# Side-chain requirements of an antibody Fv against a Pseudomonas DUF5334 family protein

The target, a DUF5334 family protein from Pseudomonas: MRGFFMGNRHPSESDAMRAALLFTLLLSGPALAWEGHDQQSKTNVDIDRGTMIKSGETIRFYDYAAGEYRNARIIAVSFRKGLMDIEVHDESSGQPRTLVMQR

The starting Fv: VH: EVQLVQSGAEVKKPGESLKISCKGSGYTFTDDYIGWVRQMPGKGLEWMGDIFPGNSRTTYSEKFKVQVTISADKSISTAYLQWSSLKASDTAMYYCARLHFGGFDGDEAYLDYWGQGTLVTVSS VL: DIVMTQTPLSLSVTPGQPASISCRSSQSLVDSDGNSYLHWYLQKPGQSPQLLIYKASKRHSGVPDRFSGSGSGTDFTLKISRVEAEDVGVYYCSQGYDYPFTFGQGTKVEIK

Folding the sequences together gives this model.
Amino acid sequence: MRGFFMGNRHPSESDAMRAALLFTLLLSGPALAWEGHDQQSKTNVDIDRGTMIKSGETIRFYDYAAGEYRNARIIAVSFRKGLMDIEVHDESSGQPRTLVMQR
Amino acid sequence: EVQLVQSGAEVKKPGESLKISCKGSGYTFTDDYIGWVRQMPGKGLEWMGDIFPGNSRTTYSEKFKVQVTISADKSISTAYLQWSSLKASDTAMYYCARLHFGGFDGDEAYLDYWGQGTLVTVSS
Amino acid sequence: DIVMTQTPLSLSVTPGQPASISCRSSQSLVDSDGNSYLHWYLQKPGQSPQLLIYKASKRHSGVPDRFSGSGSGTDFTLKISRVEAEDVGVYYCSQGYDYPFTFGQGTKVEIK
Repeated sequence: MRGFFMGNRHPSESDAMRAALLFTLLLSGPALAWEGHDQQSKTNVDIDRGTMIKSGETIRFYDYAAGEYRNARIIAVSFRKGLMDIEVHDESSGQPRTLVMQR
Repeated sequence: EVQLVQSGAEVKKPGESLKISCKGSGYTFTDDYIGWVRQMPGKGLEWMGDIFPGNSRTTYSEKFKVQVTISADKSISTAYLQWSSLKASDTAMYYCARLHFGGFDGDEAYLDYWGQGTLVTVSS
Repeated sequence: DIVMTQTPLSLSVTPGQPASISCRSSQSLVDSDGNSYLHWYLQKPGQSPQLLIYKASKRHSGVPDRFSGSGSGTDFTLKISRVEAEDVGVYYCSQGYDYPFTFGQGTKVEIK
């Protein structure tokens, strides 16, 4: 299955947005990525702040092991002891993954 | 409109088994959790556990973990709460409710729609 | 387990007067972004509970604006600016921060 590559990376728009966020952080305070990791592989992932989290929604996350953004459909969301588990279908790999996010 | 419709009141004796049901409609049943809440006569609310019908993942309160079994049949949009051996102390009102997890950055976790309740009476 | 403590447990109010219910949690219900996982439910006589306020201060759909919630961290308040006859029932605070989800003992509101 071919995924949409436009969700993986927004070269000029993403770079301009990141540069603007860094400049804004210096002037008005930090806006941080929402940090987490893959439950099985323990590799880091980031989700952009302001992302709608709900079963059935498609989200974008940065996969540090792959070095790219990926689109994923949320299967389930649950909470535990200071963490959030987001079960997703990774549209790039076609595999289910659980993203363990810091709260 | 979201609705949760529960099975009717039950009168049972100690030692009997029981399975009560909660049927969801007006939303995609496999997209949200169903939680079970107990209310003993004249008492407050207690979360017993929940299930995600999409994958049958369950979480139990430790108080109820060995007392009840939570299950679902997603083909008929129905969740269940069951006892293998009822005790008189199980006499209570039992509610199912939809547990909403979501929101921007996952900032929402609450019971947004409730069933009408199932009264379970256990007496000799 | 996060313990939720409500005060008062019973409240008798003259119609048209304000009412205030306090809820305290045994640990913070606020995440790193400042989101509060504190919710209020109303159980009217003979009815199921219904969601009233979520995330400390947000009114659920159809809830009148005389209901307001406030607070952060461990201390939260539900206020009714002018109590009406249909507001009688038991009010519960609840936390959706961590398993097991827990409720306060309830505050019974009556009209005197």

The site combined a loop from Arg49 to Ser55, a strand from Ile75 to Arg80 with the turn after it, and nearby residues including Trp34, Glu87 and the terminal Arg103. Target residues carry no prefix, while H: and L: mark the binder's heavy and light chains, each numbered sequentially. All structures and effects on binding described here came from computation, not experiment. Each mutant was compared with its parent, the best design up to that point.

## Mutant 1

The changes were H:Phe101 to Lys, H:Asp105 to Leu and L:Tyr97 to Phe. H:Phe101 had lain along Val77 to Phe79, and L:Tyr97 against Arg103. H:Asp105 had touched Trp34 and Arg49 and hydrogen-bonded to the backbone of Gly50 and Thr51. The mutant ranked worse. It could not be placed reliably on the target, and no single change could be blamed.

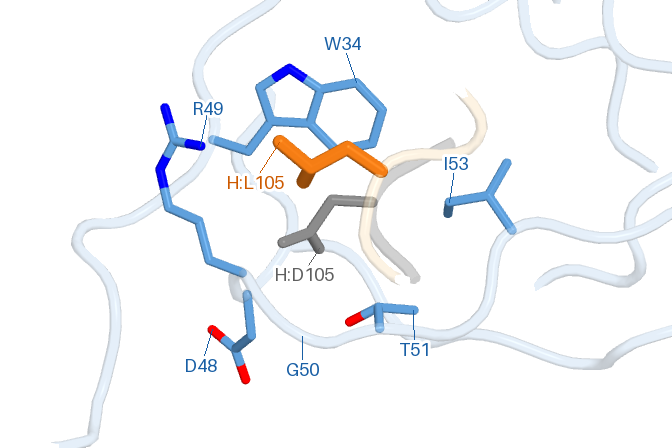
H:Asp105 to Leu near Trp34, Arg49, Gly50 and Thr51, with the old side chain gray, the new one orange and target residues blue. In every panel, a dashed line is a polar contact in that particular model; the discussion ignores those that don't recur across predictions.

## Mutant 2

This mutant combined H:Gly102 to Phe, L:Tyr99 to Arg and L:Phe101 to Leu. The glycine had grazed Ile53, the tyrosine had rested on Phe79, and the phenylalanine had no stable partner. The predicted effect was negative. No dependable complex emerged, possibly because a ring in place of glycine crowded the loop.

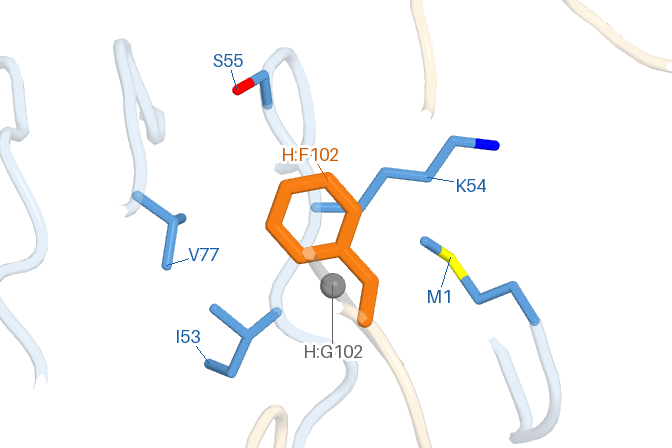
H:Gly102 to Phe near Ile53, Lys54 and Ser55.

## Mutant 3

H:Asp105 to Ile alone replaced the carboxylate bonded to Gly50 and Thr51. The mutant scored below the parent, and its binding mode was uncertain. An isoleucine side chain cannot accept hydrogen bonds from backbone amides, which probably contributed.

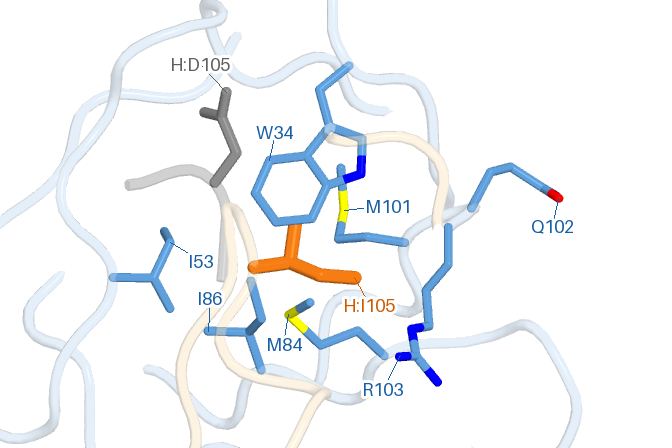
H:Asp105 to Ile, overlaid on the parent's pose, near Trp34, Ile53 and Met84.

## Mutant 4

H:Arg57 to Tyr accompanied H:Asp105 to Asn. The arginine had bonded to Ser78 and paired with Glu87, while the aspartate had held the Gly50 loop. This was a poorer predicted binder, with no trustworthy placement. Either lost charge may have mattered.

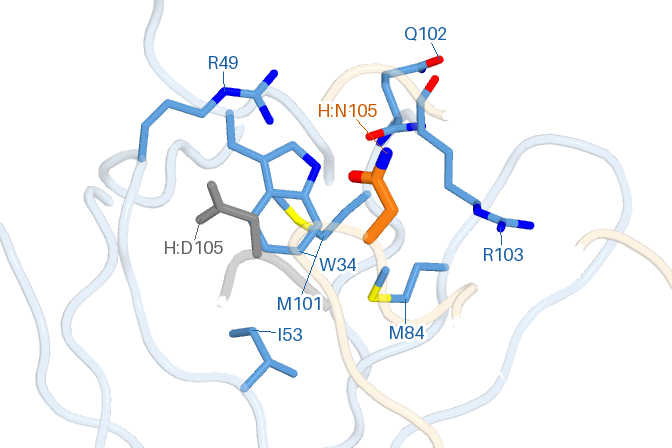
H:Asp105 to Asn, overlaid on the parent's pose, near Trp34 and Arg49.

## Mutant 5

Three aromatics were replaced: H:Phe101 to Gln, H:Phe104 to Leu and L:Tyr99 to Gln. They had contacted the Val77 to Phe79 stretch, Met52 and Phe79, respectively. The mutant ranked far better and became the parent.

H:Gln101 hydrogen-bonded to the Val77 backbone and touched Phe79, and H:Leu104 covered Gly50 and Met52. L:Gln99 lay against Ser78 and bonded to the Phe79 backbone through both side chain and main chain. Elsewhere, H:Asn55 gained a bond to Ile75 and L:Ser32 one to Arg103, while H:Phe52 left Ile75 and Ala76. Glutamine can satisfy a strand's exposed backbone groups, a plausible source of the gain, although the three changes were not separated.

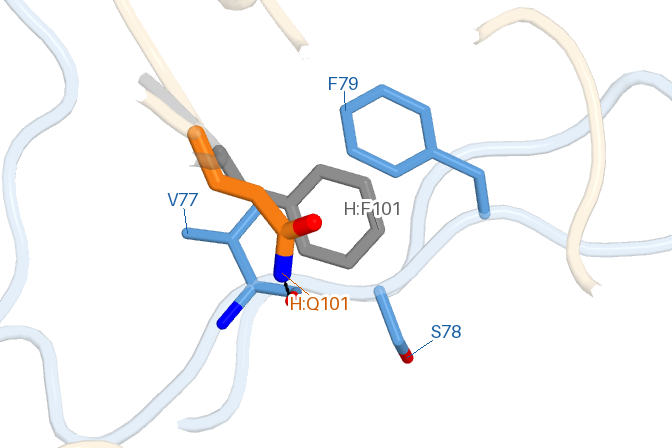
H:Phe101 to Gln beside Val77, Ser78 and Phe79.

## Mutant 6

H:Asp105 to Pro was paired with H:Gly106 to Ala. The aspartate had still held Gly50 and Thr51, and the glycine had skimmed Trp34, Ile53, Phe79 and Met84. The predicted effect was strongly negative, and the complex was ill defined. Losing the carboxylate or stiffening the loop could each have been responsible.

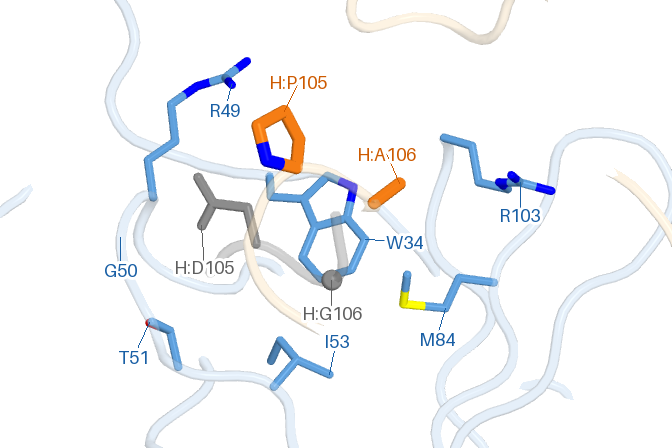
H:Asp105 to Pro and H:Gly106 to Ala near Trp34, Gly50 and Thr51.

## Mutant 7

The changes were H:Asn55 to Ser and L:Asp33 to Gly. The asparagine had bonded to the Ile75 backbone, and the aspartate had formed a salt bridge with Arg49. The mutant scored above the parent, and both changes were kept.

H:Ser55 retained the bond and also nestled against Ile75, whereas L:Gly33 made no lasting contact. Lys54 gained a backbone hydrogen bond from H:Asp31 and a salt bridge with H:Asp32, and H:Phe52 reached Gly56. H:Gln101 lost its Val77 bond and, like H:Ala109, its Phe79 contact. The Fv apparently settled differently, through either change or both.

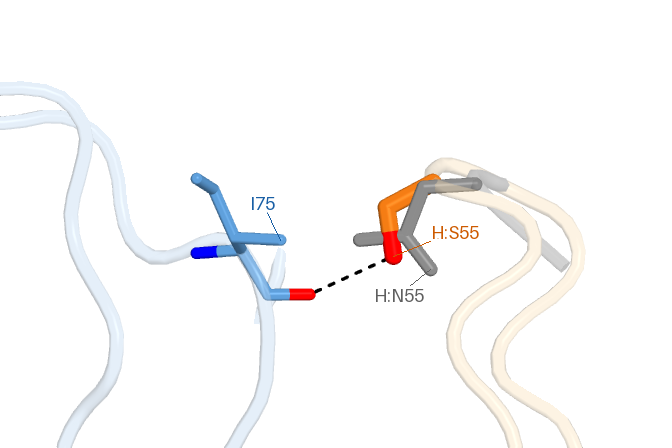
H:Asn55 to Ser beside Ile75.

## Mutant 8

H:Asp107 to Tyr came with the reversion L:Gln99 to Tyr. The aspartate had touched Phe79 and Met84, and the glutamine had gripped Ser78 and Phe79. The mutant ranked far worse and had no reliable orientation. Two bulky rings may have fitted poorly around Phe79.

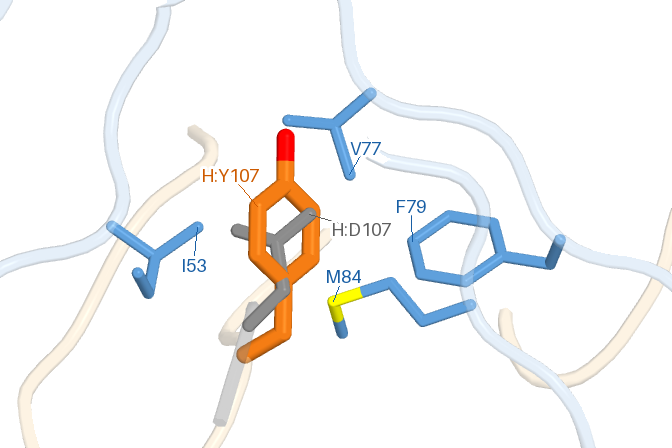
H:Asp107 to Tyr near Phe79 and Met84.

## Mutant 9

The light chain received L:Tyr37 to Gln, L:Gln99 to Leu and L:Phe101 to Val. The tyrosine had only brushed Arg103, while the other two had engaged Phe79. The result was a much poorer predicted binder with unresolved contacts. Leucine lacks the amide that had bonded to the Phe79 backbone, one possible cause.

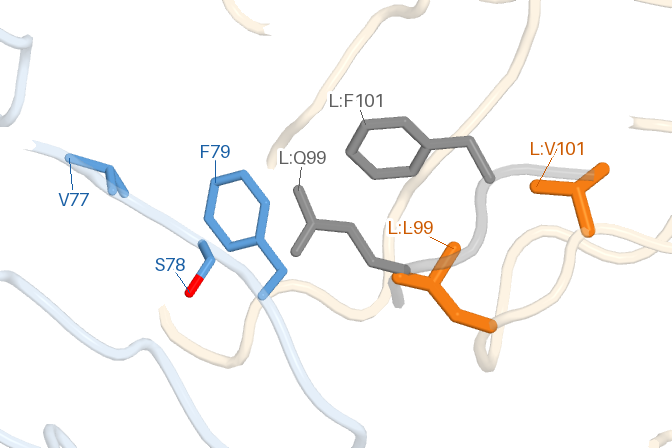
L:Gln99 to Leu and L:Phe101 to Val beside Ser78 and Phe79.

## Mutant 10

H:Ala109 to Asn altered a residue that no longer touched the target consistently. The predicted effect was positive, and this mutant became the parent. H:Asn109 reached Phe79, although H:Gln101 lost a backbone bond to Lys54. The longer side chain probably filled a gap beside Phe79.

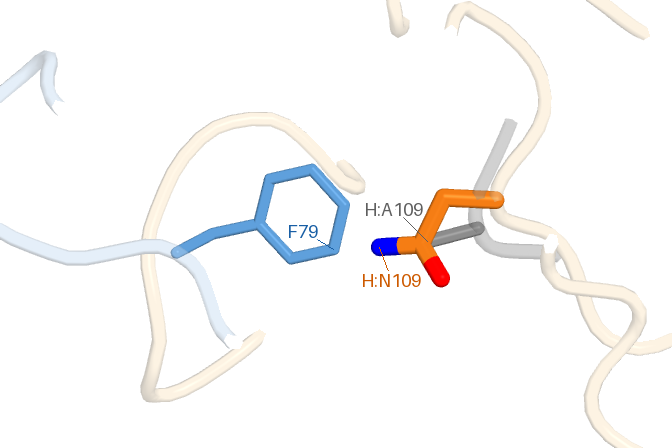
H:Ala109 to Asn beside Phe79.

## Mutant 11

H:Asp105 to Leu, now made alone, replaced the residue lying against Trp34 and Arg49 and bonded to Gly50 and Thr51. It ranked worse. Leucine made none of those bonds and only grazed Trp34, Arg49 and Met84, suggesting that the polar bonds were worth more here than added hydrophobic surface.

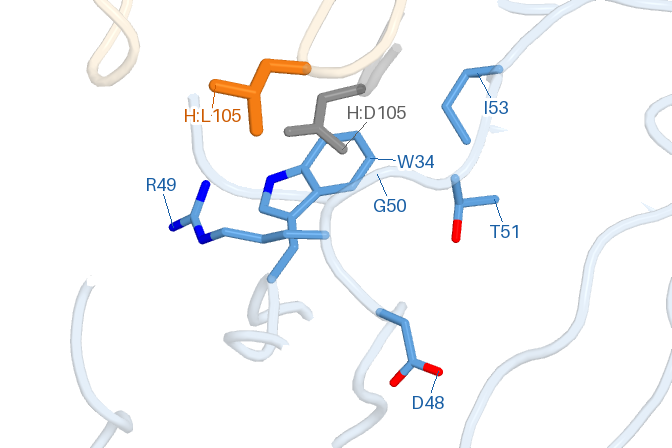
H:Asp105 to Leu near Trp34, Arg49, Gly50 and Thr51.

## Mutant 12

H:Phe52 to Ser removed a ring that had covered the target's Ser55 and Gly56. The mutant scored below the parent. The new serine scarcely reached Ile75, and H:Tyr33 lost its packing against Ser55, so the ring may also have supported its neighbour.

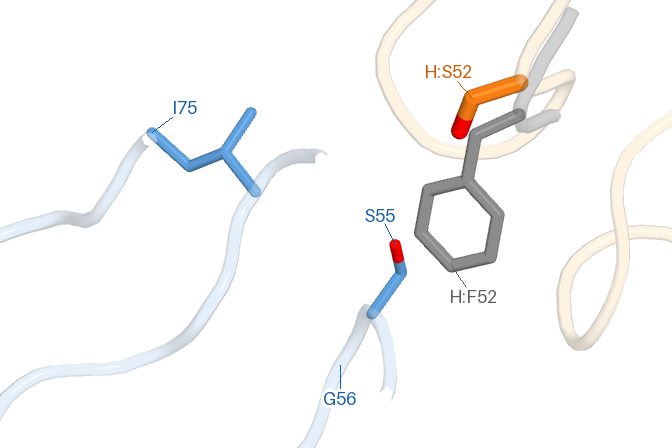
H:Phe52 to Ser near Ser55, Gly56 and Ile75.

## Mutant 13

H:Phe52 to Leu was combined with H:Gly106 to Met. The ring had covered Ser55 and Gly56, and the glycine had skimmed Thr51, Ile53, Phe79 and Met84. The predicted effect was strongly negative. Leucine kept only Ser55, and methionine found no firm contact. H:Asp31 let go of Lys54 and H:Tyr33 of Ser55, suggesting a looser hold on that loop.

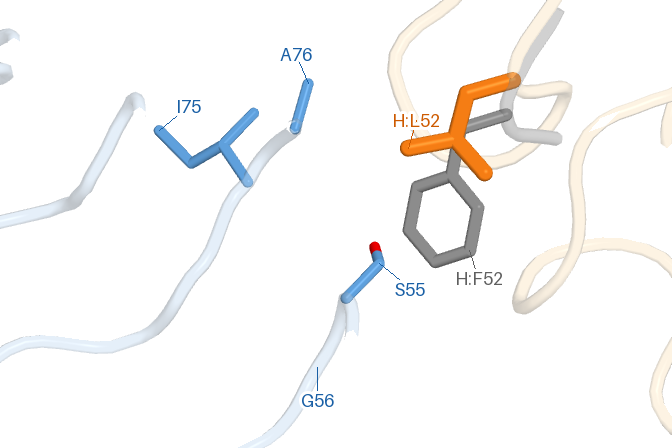
H:Phe52 to Leu near Ser55, Gly56 and Ala76.

## Mutant 14

The changes were H:Asp31 to Lys, H:Asp32 to Asn and H:Phe52 to Leu. Both aspartates had engaged Lys54, next to the ring's contacts with Ser55 and Gly56. The mutant scored far below the parent.

H:Lys31 made only glancing contact, H:Asn32 reduced the salt bridge to a hydrogen bond, and H:Leu52 traded Gly56 for Ala76. H:Tyr33 lost the target's Ser55, and H:Ser55 its Ile75 bond. A more positive surface facing Lys54 may have contributed, but so may the missing ring.

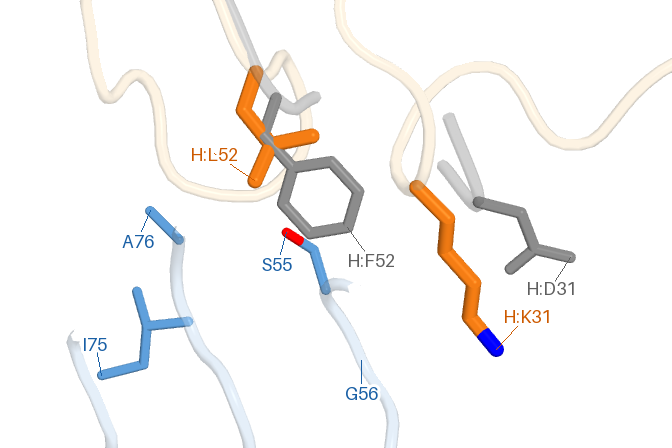
H:Phe52 to Leu and H:Asp31 to Lys, with Ser55, Gly56 and Ala76.

## Mutant 15

This mutant carried H:Arg57 to Tyr, H:Gly103 to Glu and H:Leu104 to Trp. The arginine had met Ala76 and paired with Glu87, the glycine had bonded to the Ile53 backbone, and the leucine had covered Gly50 and Met52. It ranked far worse, without a credible docking. The lost charge and the added bulk were both plausible causes.

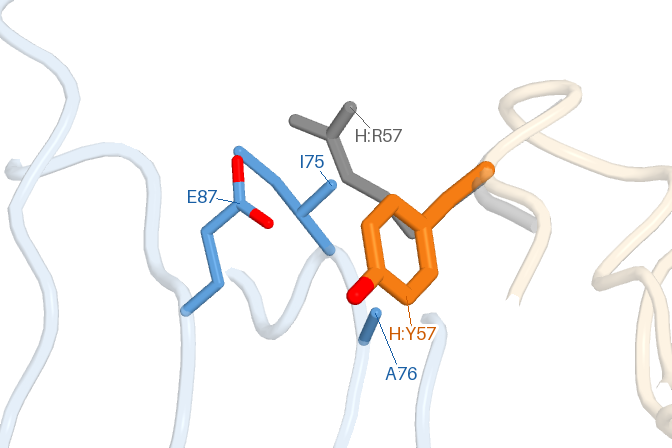
H:Arg57 to Tyr, overlaid on the parent's pose, near Ile75, Ala76 and Glu87.

## Mutant 16

H:Phe52 to Leu alone replaced the ring over Ser55 and Gly56. This was a much poorer predicted binder. Leucine touched Ser55 and Ala76, while H:Asp31 and H:Asp32 lost their bonds to Lys54 and H:Tyr33 its packing on Ser55. This change thus sufficed for a large loss, perhaps because the flat ring had kept the surrounding contacts aligned.

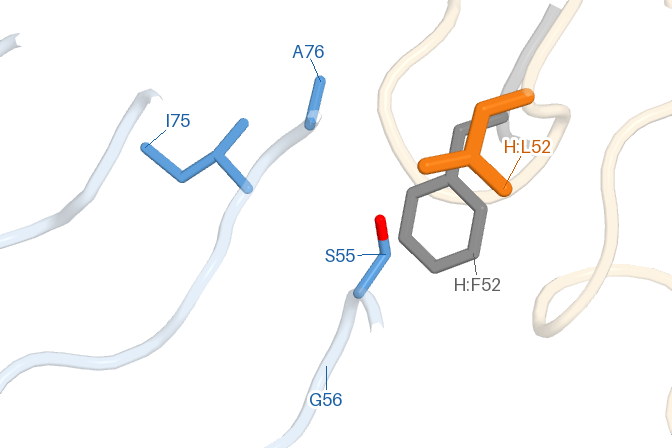
H:Phe52 to Leu among Ser55, Gly56, Ile75 and Ala76.

## Mutant 17

Three aromatics were introduced: H:Asp32 to Trp, H:Gln101 to Trp and L:Gln99 to Tyr. The aspartate had paired with Lys54, H:Gln101 had bonded to Ile53 and Ser55, and L:Gln99 had lain along Ser78 and Phe79. The predicted effect was strongly negative. No clear complex was obtained, possibly because large rings disrupted this polar network.

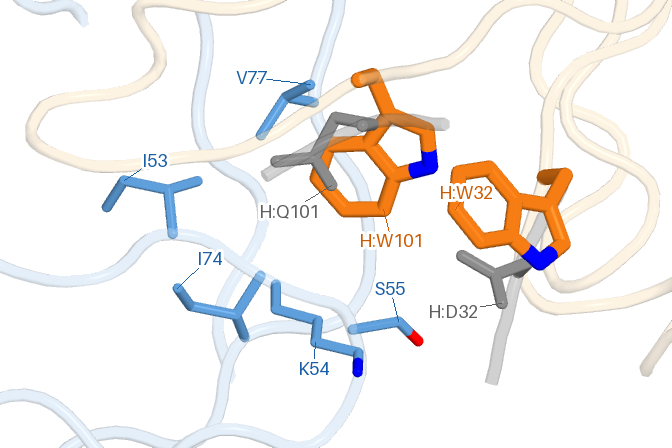
H:Gln101 to Trp and H:Asp32 to Trp near Ile53, Lys54 and Ser55.

## Mutant 18

The changes were H:Tyr33 to Leu, L:Ser32 to Asp and L:Asp98 to Trp. The tyrosine had bonded to Ser55 and Val77, and the serine to the Arg103 backbone. The aspartate had bonded to the Lys81 and Gly82 backbone and paired with Arg103. The mutant scored far below the parent. Its placement was uncertain, so the loss of polar side-chain bonds was only a likely explanation.

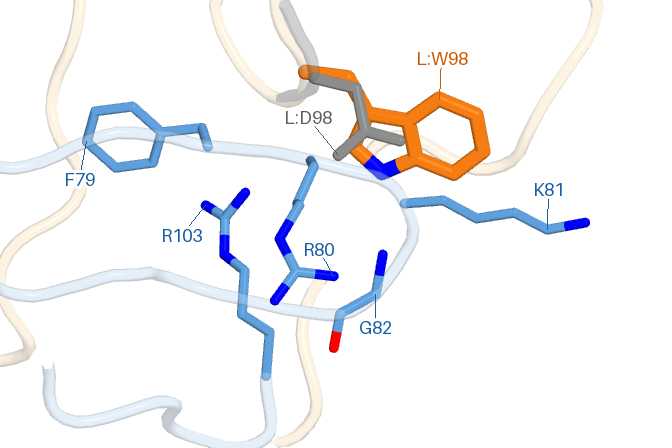
L:Asp98 to Trp near Lys81, Gly82 and Arg103.

## The resulting design and the target's preferences

Mutant 10 was the best design and ranked far better than the start, with a confidently predicted interface. It carried H:Asn55 to Ser, H:Phe101 to Gln, H:Phe104 to Leu, H:Ala109 to Asn, L:Asp33 to Gly and L:Tyr99 to Gln.

Its sequence: VH: EVQLVQSGAEVKKPGESLKISCKGSGYTFTDDYIGWVRQMPGKGLEWMGDIFPGSSRTTYSEKFKVQVTISADKSISTAYLQWSSLKASDTAMYYCARLHQGGLDGDENYLDYWGQGTLVTVSS VL: DIVMTQTPLSLSVTPGQPASISCRSSQSLVDSGGNSYLHWYLQKPGQSPQLLIYKASKRHSGVPDRFSGSGSGTDFTLKISRVEAEDVGVYYCSQGYDQPFTFGQGTKVEIK

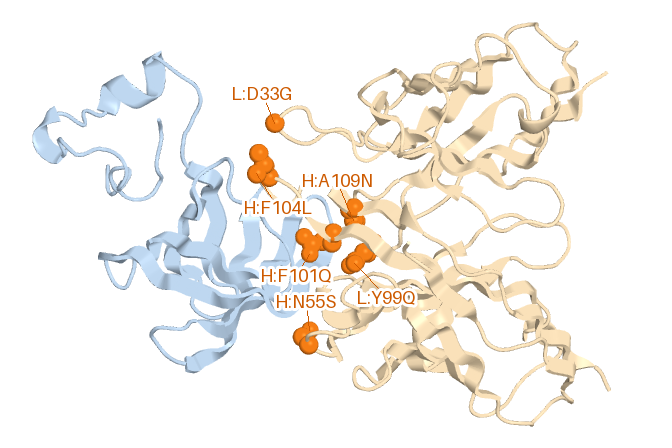
The final complex, with the target pale blue, the binder pale orange and side chains that differ from the start as orange spheres.

The predictions favored polar groups facing the target's exposed backbone, supported by well-placed packing. Single changes gave the firmest evidence: aspartate at H:105 to hold Gly50 and Thr51, phenylalanine at H:52 over Ser55 and Gly56, and asparagine rather than alanine at H:109 to reach Phe79.

Combined changes more tentatively favored glutamine at H:101 and L:99, leucine at H:104 and serine at H:55. The modelled interface also matched charges, pairing H:Asp32 with Lys54, H:Arg57 with Glu87 and L:Asp98 with Arg103, while H:Tyr33 bridged loop and strand.

The predictions argued against hydrophobic residues at H:105 and smaller, nonaromatic ones at H:52. Less directly, they discouraged enlarging the glycines at H:102, H:103 and H:106, or replacing the polar contact residues with bulky aromatics.